Biochemist: The target is the ribonuclease P protein component from Candidatus Moranbacteria: MLTARFRLKNKKNFSKAFRQGKTVSNEALIMKYDEAGAGELKIGFSVGLKYSKKSSERNRVKRWMREAVRPLLGKIKRGYQIIFLVNSKFPYKQMSYSLIKEKLEDLLTRAKLLK

The starting antibody Fv, numbered sequentially along each chain, is: VH: DVQLQESGPSLVKPSQTLSLTCSVTGDSISNDLWSWIRKFPGNRLEYMGYVKELGYNYYNPSLKSRISITRDTSKNQYYLDLNSVTTEDTATYYCANSKGLYWGQGTLVTVSA VL: DIVLTQSPATLSVTPGNSVSLSCRASQSVENSLHWYQQKSHESPRLLIKYVDILESGIPSRFSGSGSGTDFTLSINSVETEDFGMYFCQQRLGFPYTFGGGTKLEIK

Structure prediction before any mutation:
Amino acid sequence: MLTARFRLKNKKNFSKAFRQGKTVSNEALIMKYDEAGAGELKIGFSVGLKYSKKSSERNRVKRWMREAVRPLLGKIKRGYQIIFLVNSKFPYKQMSYSLIKEKLEDLLTRAKLLK
Amino acid sequence: DVQLQESGPSLVKPSQTLSLTCSVTGDSISNDLWSWIRKFPGNRLEYMGYVKELGYNYYNPSLKSRISITRDTSKNQYYLDLNSVTTEDTATYYCANSKGLYWGQGTLVTVSA
Amino acid sequence: DIVLTQSPATLSVTPGNSVSLSCRASQSVENSLHWYQQKSHESPRLLIKYVDILESGIPSRFSGSGSGTDFTLSINSVETEDFGMYFCQQRLGFPYTFGGGTKLEIK
């Protein structure tokens, strides 16, 4: 679980806040990000019903994303709000923690968000 | 630090199965995605696939019916099995992590009658 | 599959001079383009990841540029240890693919 200071709290505000933001994606994940207040870092995770109708699958993927981000929090540039989503084309059966860890690092690196 | 070492036969007959082992030291194989890559005569590189801790592995579609990549976390090893080989499978086989940061030294496998 | 075409196939250079190696993708790979060096009897060595990020321990005379479909690896003031094969790789779409390589050799 991310600490409260890094958690992006309101999911309705994700879409509104990121309408003008940037998007990068790979085969498994999508990252939307935008500038936020100086020194802030807020991170949210979303796995929608379009990806899987099973709450157990959605929650497992969200958990994997949180666990993969946690060791990176010190390396991520401040002043951003970030949301990670799943690419709906990528089947759940192909997901794993190690895959998500690599694909999360890929997105952060490609977006130049690592210190 | 992380080191990878390929082992297995250097000569395999056509129609047999090519079986290779990658031994990993310096990190647990549970912590990364582990792949096989081969280099043909003429310097063409082919990404064969990778193994992960859960779910189906990712295999290059050109090899899908013939390839299997498996792992044994207790030995910190992962394996390549390539079935029904032909002379066109003659190549140097490398194990590597999926990001290409760590590579074994490579092992030449010749497929010949 | 995403095809990567490297040019030239062979590049002869006198040590001390600078060179550029080209990699062109059949479709956009965005910035998921990586460069490897392979010397005789060695395994590939990652030089540059994500177009322009130098891997730890790689000399600063190496640099990368480009985006989308057109990418360049540059070596400023080539040294004798730089001779060998250079490959580009895309990791945007599976199967991940490599270019055909450029051989850098002494003139």
């Amino acid at each position: 679980m991310l600490t409260a200071r890094f958690r992006l709290k309101n999911k309705k505000n994700f879409s509104k806040a990121f309408r003008q933001g940037k998007t990068v994606s790979n085969e498994a994940l999508i990252m939307k990000y935008d500038e936020a207040g100086a020194g802030e870092l807020k991170i949210g995770f979303s796995v929608g019903l379009k990806y899987s109708k099973k709450s157990s699958e959605r929650n497992r993927v969200k958990r994997w994303m949180r666990e993969a981000v946690r060791p990176l929090l010190g390396k991520i540039k401040r002043g951003y709000q970030i949301i990670f989503l799943v690419n709906s084309k990528f089947p759940y059966k192909q997901m794993s923690y190690s895959l998500i860890k690599e694909k999360l690092e890929d997105l952060l690196t490609r977006a130049k968000l690592l210190k | 630090d992380v080191q990878l070492q390929e082992s297995g036969p250097s000569l395999v007959k056509p129609s047999q199965t090519l079986s290779l082992t990658c031994s990993v030291t310096g990190d647990s194989i549970s912590n990364d995605l582990w792949s096989w890559i081969r280099k043909f005569p003429g310097n063409r590189l082919e990404y064969m696939g990778y193994v992960k801790e859960l779910g189906y592995n990712y295999y290059n579609p050109s090899l899908k019916s013939r390839i299997s990549i498996t792992r044994d976390t207790s030995k910190n090893q992962y394996y390549l099995d390539l079935n029904s080989v032909t002379t066109e499978d003659t190549a140097t086989y490398y194990c590597a992590n999926s990001k290409g940061l760590y590579w074994g030294q490579g092992t030449l496998v010749t497929v010949s009658a | 599959d995403i095809v990567l075409t490297q040019s030239p196939a062979t590049l002869s250079v006198t040590p001390g001079n600078s060179v550029s190696l080209s990699c062109r993708a059949s479709q956009s790979v965005e910035n998921s383009l990586h460069w490897y060096q392979q010397k005789s009897h060695e395994s590939p060595r990652l030089l540059i990841k994500y177009v322009d990020i130098l891997e730890s321990g790689i000399p600063s005379r190496f640099s990368g540029s480009g985006s989308g479909t057109d990418f360049t690896l540059s070596i400023n003031s080539v040294e004798t240890e730089d001779f060998g094969m250079y490959f580009c790789q895309q990791r945007l779409g599976f199967p991940y693919t490599f270019g055909g390589g450029t051989k850098l050799e002494i003139k």

Structural biologist: All structures and binding changes here are computed predictions, not laboratory measurements.

Biochemist: Does lysine in place of H:Tyr56, in heavy-chain CDR2, compromise binding relative to the starting design?

Structural biologist: No, it's a predicted improvement. The tyrosine rests against the target's Lys93, whereas the lysine only grazes Lys93 and Gln94, so the contacts don't explain the gain. This variant becomes the template, the design that further changes build on.

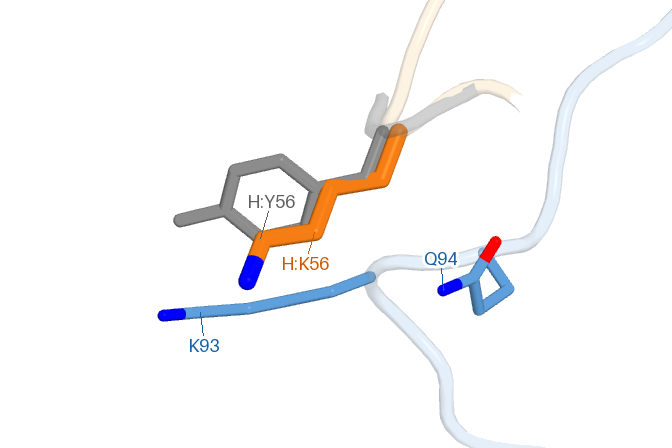
Lysine (orange) in place of H:Tyr56 (gray), with target Lys93 and Gln94 (blue). In every panel, a dashed line is a polar contact in that particular model; some don't hold up in repeat predictions, and the text doesn't count them.

Biochemist: How would glutamine in place of L:Glu30, in light-chain CDR1, change engagement with the target?

Structural biologist: It weakens predicted engagement. A salt bridge to target Arg110 becomes a hydrogen bond. H:Lys52 gains a bond to the target's Gln94 backbone, but in this setting that apparently doesn't repay the lost charge pairing. The template stays.

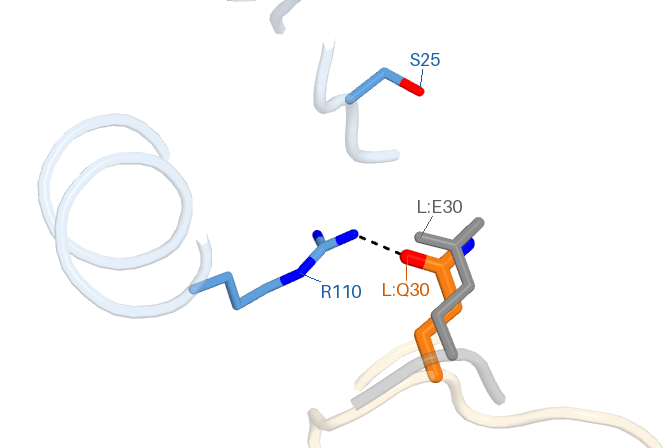
Glutamine in place of L:Glu30, with target Ser25 and Arg110.

Biochemist: Is the target held more firmly with isoleucine in place of H:Leu33, valine in place of L:Ile53 and aspartate in place of L:Tyr96?

Structural biologist: No, far less firmly in the prediction, which finds no reliable binding arrangement. In the template, H:Leu33 in CDR1 lies against target Ser98, Leu99 and Glu102, L:Ile53 in CDR2 brushes Thr109 and Lys112, and L:Tyr96 in CDR3 hydrogen-bonds to Lys103. The blame can't be divided among them.

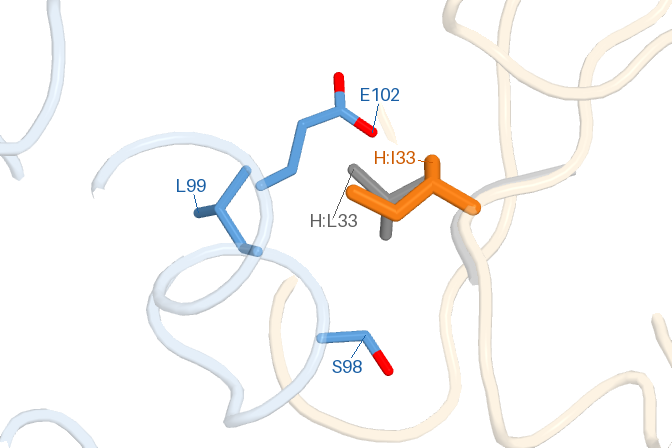
Isoleucine in place of H:Leu33, overlaid on the template's pose, with target Ser98, Leu99 and Glu102.

Biochemist: Is it correct that leucine in place of L:Phe94, in CDR3, outperforms the template?

Structural biologist: Correct, by a large predicted margin. The phenylalanine has no consistent contact, while leucine settles against Glu27 in a target loop, perhaps because it fits where a rigid ring cannot. H:Lys52 also gains a bond to the target's Gln94 backbone, although H:Leu33 and H:Ser98 lose contacts with Glu102, and H:Tyr58 with Phe90. This is the new template.

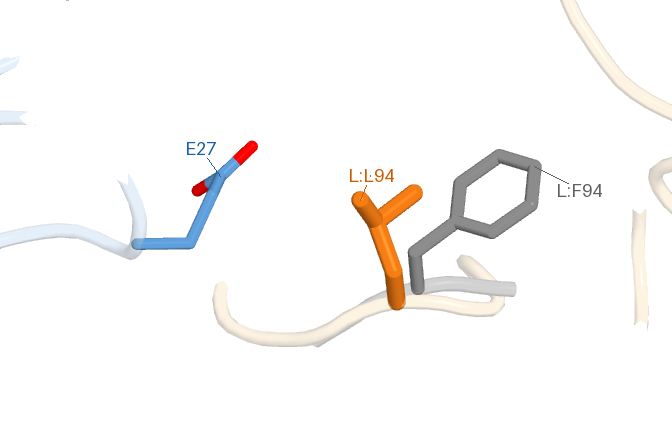
Leucine in place of L:Phe94, with target Glu27.

Biochemist: Does aspartate in place of L:Leu92, in the same loop, compromise binding?

Structural biologist: Yes, severely, according to the prediction. The leucine only skims target Glu27 and Arg110, yet with aspartate no dependable complex emerges. Repulsion from Glu27 may outweigh any attraction to the arginine.

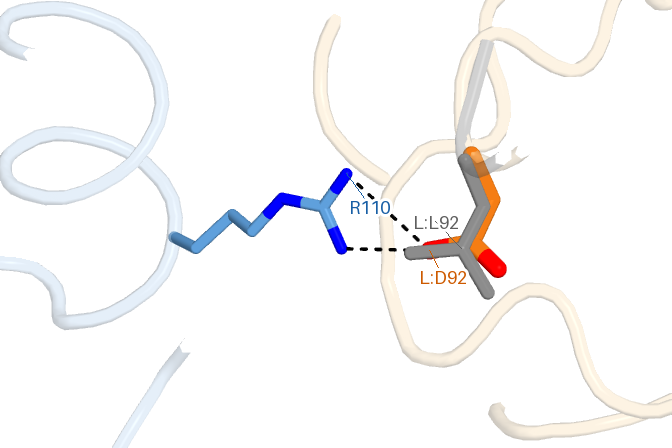
Aspartate in place of L:Leu92, with target Arg110.

Biochemist: How would engagement change with methionine in place of H:Leu33, phenylalanine in place of H:Tyr50 and arginine in place of L:Ser32?

Structural biologist: It is predicted to weaken greatly, leaving the docking uncertain. H:Leu33 sits against target Ser98 and Leu99, H:Tyr50 in CDR2 lightly touches Phe90 and Leu99, and L:Ser32 in CDR1 grazes Asp106. Arginine might crowd a space suited to serine, but no change is isolated.

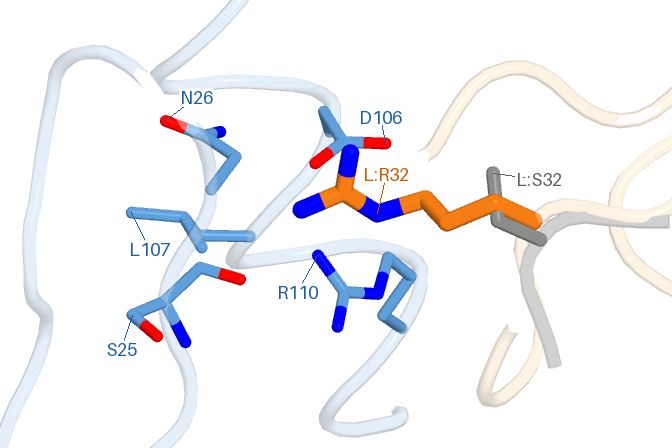
Arginine in place of L:Ser32, overlaid on the template's pose, with target residues including Asp106 and Arg110.

Biochemist: I'm curious whether arginine in place of H:Lys99, in CDR3, holds the target more firmly.

Structural biologist: No, much less firmly, as modelled. The lysine lies along Glu102 and forms a salt bridge with Glu105 on a target helix. Arginine keeps the charge but yields no convincing complex, suggesting that its broad tip fits poorly.

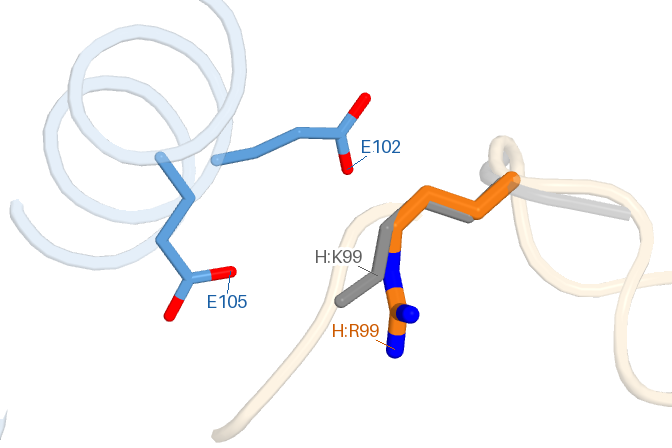
Arginine in place of H:Lys99, overlaid on the template's pose, with target Glu102 and Glu105.

Biochemist: Would I be right that aspartate in place of L:Leu94 outperforms the template?

Structural biologist: No, it is expected to underperform badly, and its placement is unresolved. It trades the leucine resting against target Glu27 for a short acid, which probably packs poorly and repels the glutamate.

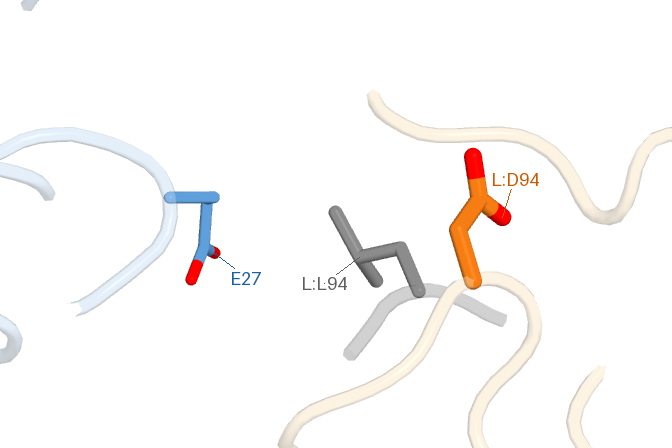
Aspartate in place of L:Leu94, overlaid on the template's pose, with target Glu27.

Biochemist: Does glutamine in place of L:Leu94 compromise binding?

Structural biologist: Yes, the predicted loss is large, again without a trustworthy pose. Glutamine is neutral, so repulsion from target Glu27 can't be the whole story here. With phenylalanine also trailing leucine, I infer a preference for a medium-sized nonpolar side chain.

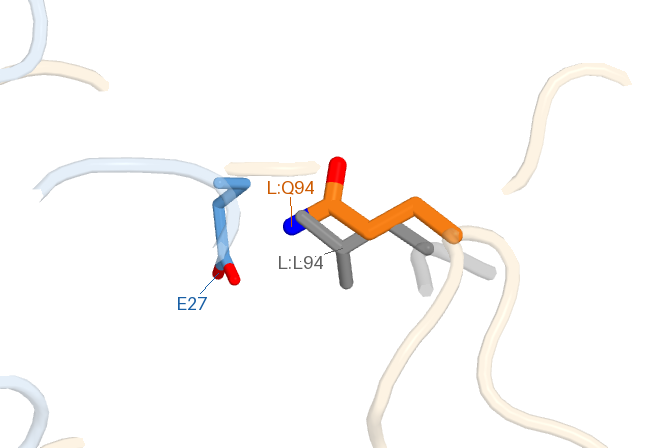
Glutamine in place of L:Leu94, overlaid on the template's pose, with target Glu27.

Biochemist: What happens to engagement with asparagine in place of H:Leu33, tyrosine in place of H:Leu54 and glutamine in place of L:Asp52?

Structural biologist: It weakens sharply in the model, and the antibody docks differently. H:Asn33 bonds to target Gln20 instead of lying against Ser98 and Leu99. In the CDR2 loops, H:Leu54's packing against target Trp64 and Ser96 and L:Asp52's salt bridge to Lys112 vanish, and neither replacement finds a lasting partner. Any of these changes could drive the shift.

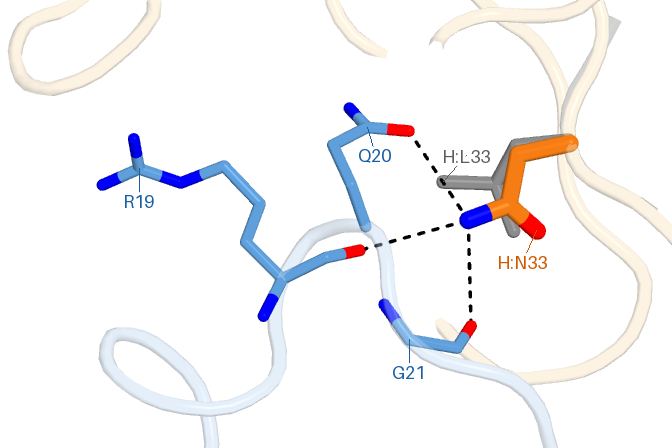
Asparagine in place of H:Leu33, with the earlier binder overlaid on the new pose, and target Arg19, Gln20 and Gly21.

Biochemist: Does serine in place of H:Glu53, in CDR2, leave the target more firmly bound?

Structural biologist: No, far less firmly by prediction, with no settled arrangement. The glutamate hydrogen-bonds to target Ser96 and Ser98 and to the backbone of Tyr97 and Ser98, where a helix begins. Exposed backbone NH groups at a helix start welcome a negative charge, and serine is neutral and probably too short.

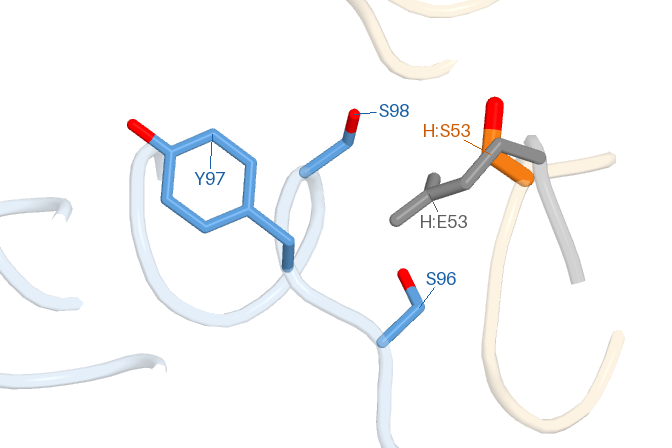
Serine in place of H:Glu53, overlaid on the template's pose, with target Ser96, Tyr97 and Ser98.

Biochemist: Is it correct that glutamine in place of H:Glu53 beats the template?

Structural biologist: Incorrect; it falls far behind in the prediction and lacks a credible pose. Glutamine has the reach, but loses the charge and swaps an acceptor oxygen for a donor. The helix start seems to need the carboxylate itself.

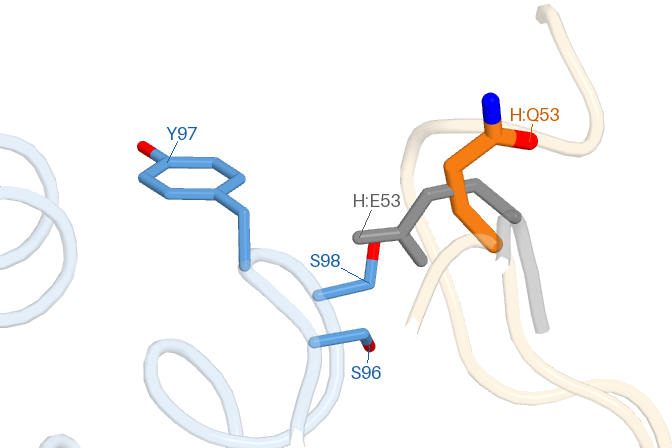
Glutamine in place of H:Glu53, overlaid on the template's pose, with target Ser96, Tyr97 and Ser98.

Biochemist: Is binding compromised by phenylalanine in place of H:Glu53, aspartate in place of L:Tyr50 and glutamate in place of L:Asp52?

Structural biologist: Yes, heavily, in the model, and no clear complex forms. Phenylalanine cannot make H:Glu53's hydrogen bonds, L:Tyr50's ring no longer covers target Asp106, Thr109 and Arg110, and the acid that pairs with Lys112 grows longer. This variant doesn't separate their effects.

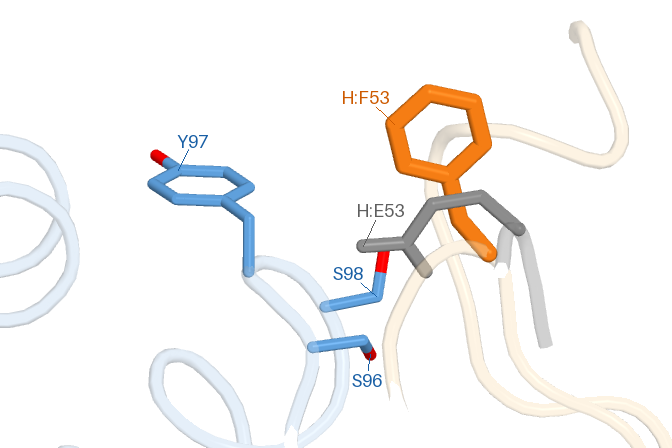
Phenylalanine in place of H:Glu53, overlaid on the template's pose, with target Ser96, Tyr97 and Ser98.

Biochemist: How would glutamate in place of L:Tyr96 affect engagement?

Structural biologist: Predicted engagement drops steeply, and the pose becomes uncertain. The tyrosine hydrogen-bonds to target Lys103. An acid could in principle pair with that lysine, but it lacks the ring's bulk and reach, and nearby Glu27 may repel it.

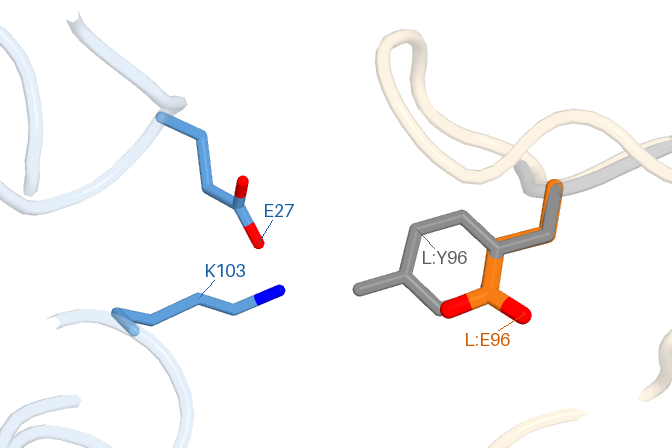
Glutamate in place of L:Tyr96, overlaid on the template's pose, with target Glu27 and Lys103.

Biochemist: I wonder whether aspartate in place of L:Tyr50, in CDR2, gives a firmer hold on its own.

Structural biologist: No, a much weaker predicted hold, with no reliable docking. The tyrosine bonds to target Asp106 and spreads over Asp106, Thr109 and Arg110 on the helix. Aspartate presumably forfeits that surface and sets one acid against another.

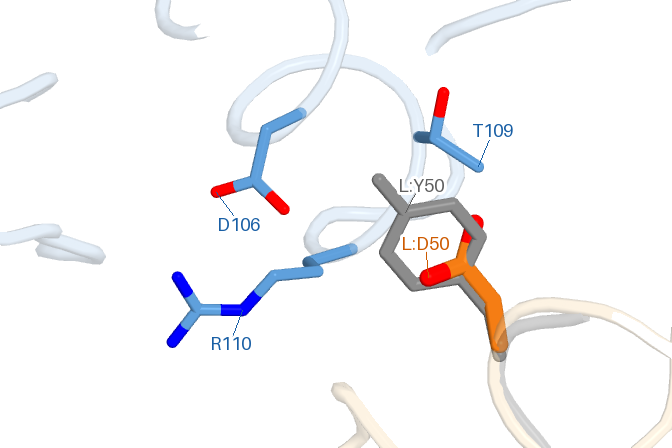
Aspartate in place of L:Tyr50, overlaid on the template's pose, with target Asp106, Thr109 and Arg110.

Biochemist: Is it correct that asparagine in place of H:Asp32, glutamine in place of L:Glu30 and glutamine in place of L:Leu92 together outperform the template?

Structural biologist: Correct, they are predicted to, and this becomes the template. H:Asn32, in CDR1, removes a negative charge near target Glu102 and brushes Ser98. L:Gln92 replaces glancing contacts with hydrogen bonds to Arg110 and the Ser25 backbone, while L:Gln30 again trades its salt bridge to Arg110 for a hydrogen bond. Elsewhere, H:Ser98 regains its bond to Glu102 and L:Asn31 loses one to Arg110. L:Gln30 alone hurt an earlier template, so its companions may compensate, but neither is tested singly.

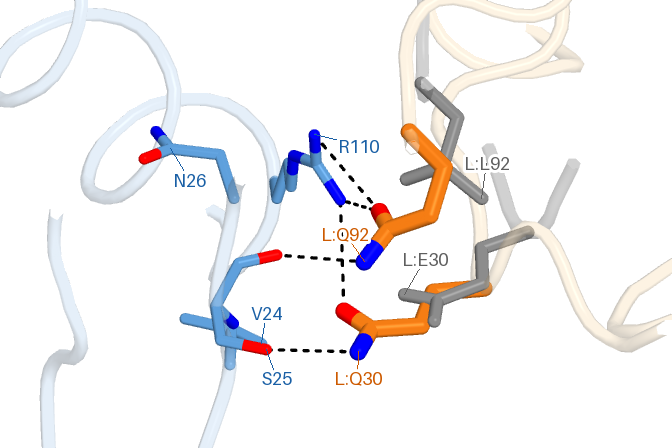
Glutamines in place of L:Leu92 and L:Glu30, with target Val24, Ser25, Asn26 and Arg110.

Biochemist: Does histidine in place of H:Lys52, in CDR2, compromise binding?

Structural biologist: No, it roughly matches the template in the prediction. Histidine keeps the bond to the target's Gln94 backbone and adds one to Ser96, but gives up packing against Gln94 and Leu99. Nearby, H:Lys56 trades a backbone bond with target Lys93 for a bond to the Met95 backbone. Gains and losses seem to cancel, and the lysine stays.

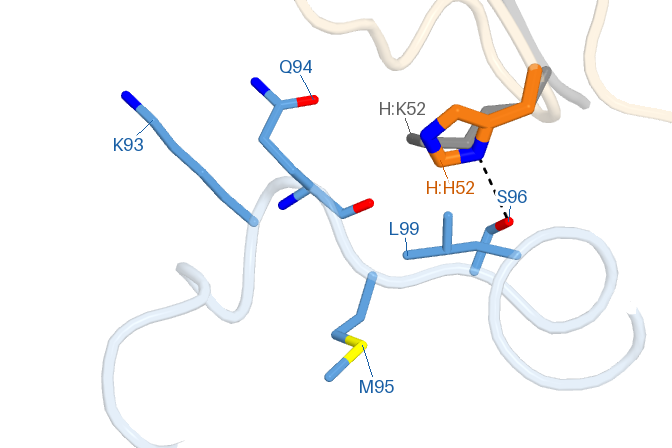
Histidine in place of H:Lys52, with target Lys93, Gln94, Met95, Ser96 and Leu99.

Biochemist: Which design comes out best overall?

Structural biologist: The current template, with H:Asn32, H:Lys56, L:Gln30, L:Gln92 and L:Leu94. It has a confidently modelled interface and is predicted to bind far better than the start: VH: DVQLQESGPSLVKPSQTLSLTCSVTGDSISNNLWSWIRKFPGNRLEYMGYVKELGKNYYNPSLKSRISITRDTSKNQYYLDLNSVTTEDTATYYCANSKGLYWGQGTLVTVSA VL: DIVLTQSPATLSVTPGNSVSLSCRASQSVQNSLHWYQQKSHESPRLLIKYVDILESGIPSRFSGSGSGTDFTLSINSVETEDFGMYFCQQRQGLPYTFGGGTKLEIK

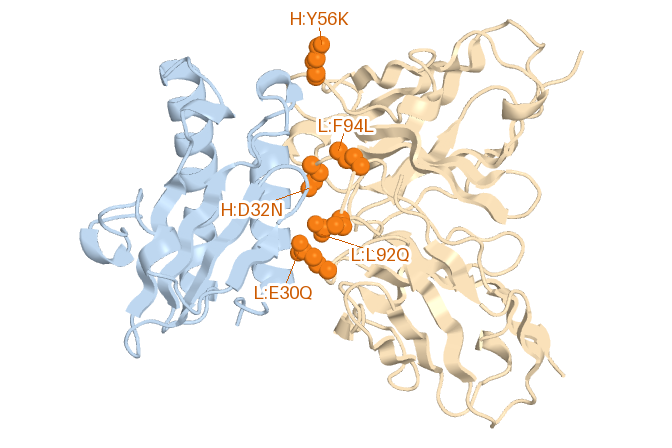
The final complex, with the target pale blue, the binder pale orange and side chains that differ from the start as orange spheres.

Biochemist: So what does this target want from a binder?

Structural biologist: The predictions favor contacts along its helical stretch from Tyr97 to Arg110: glutamate at H:53 for the helix start, lysine at H:99 for Glu102 and Glu105, and tyrosines at L:50 for Asp106 and L:96 for Lys103. Beside that stretch, they favor leucine at L:94 against target Glu27, lysine over tyrosine at H:56, and a donor, lysine or histidine, at H:52 for the Gln94 backbone.

Neutral amides at H:32, L:30 and L:92 are supported only as a set. H:Leu33, H:Leu54 and L:Asp52 make plausible contacts but are never changed alone.

The predictions argue against acids at L:50, L:92, L:94 and L:96, all near acidic target residues, and against assuming that similar side chains are interchangeable: glutamine in place of H:Glu53 and arginine in place of H:Lys99 both bring large predicted losses.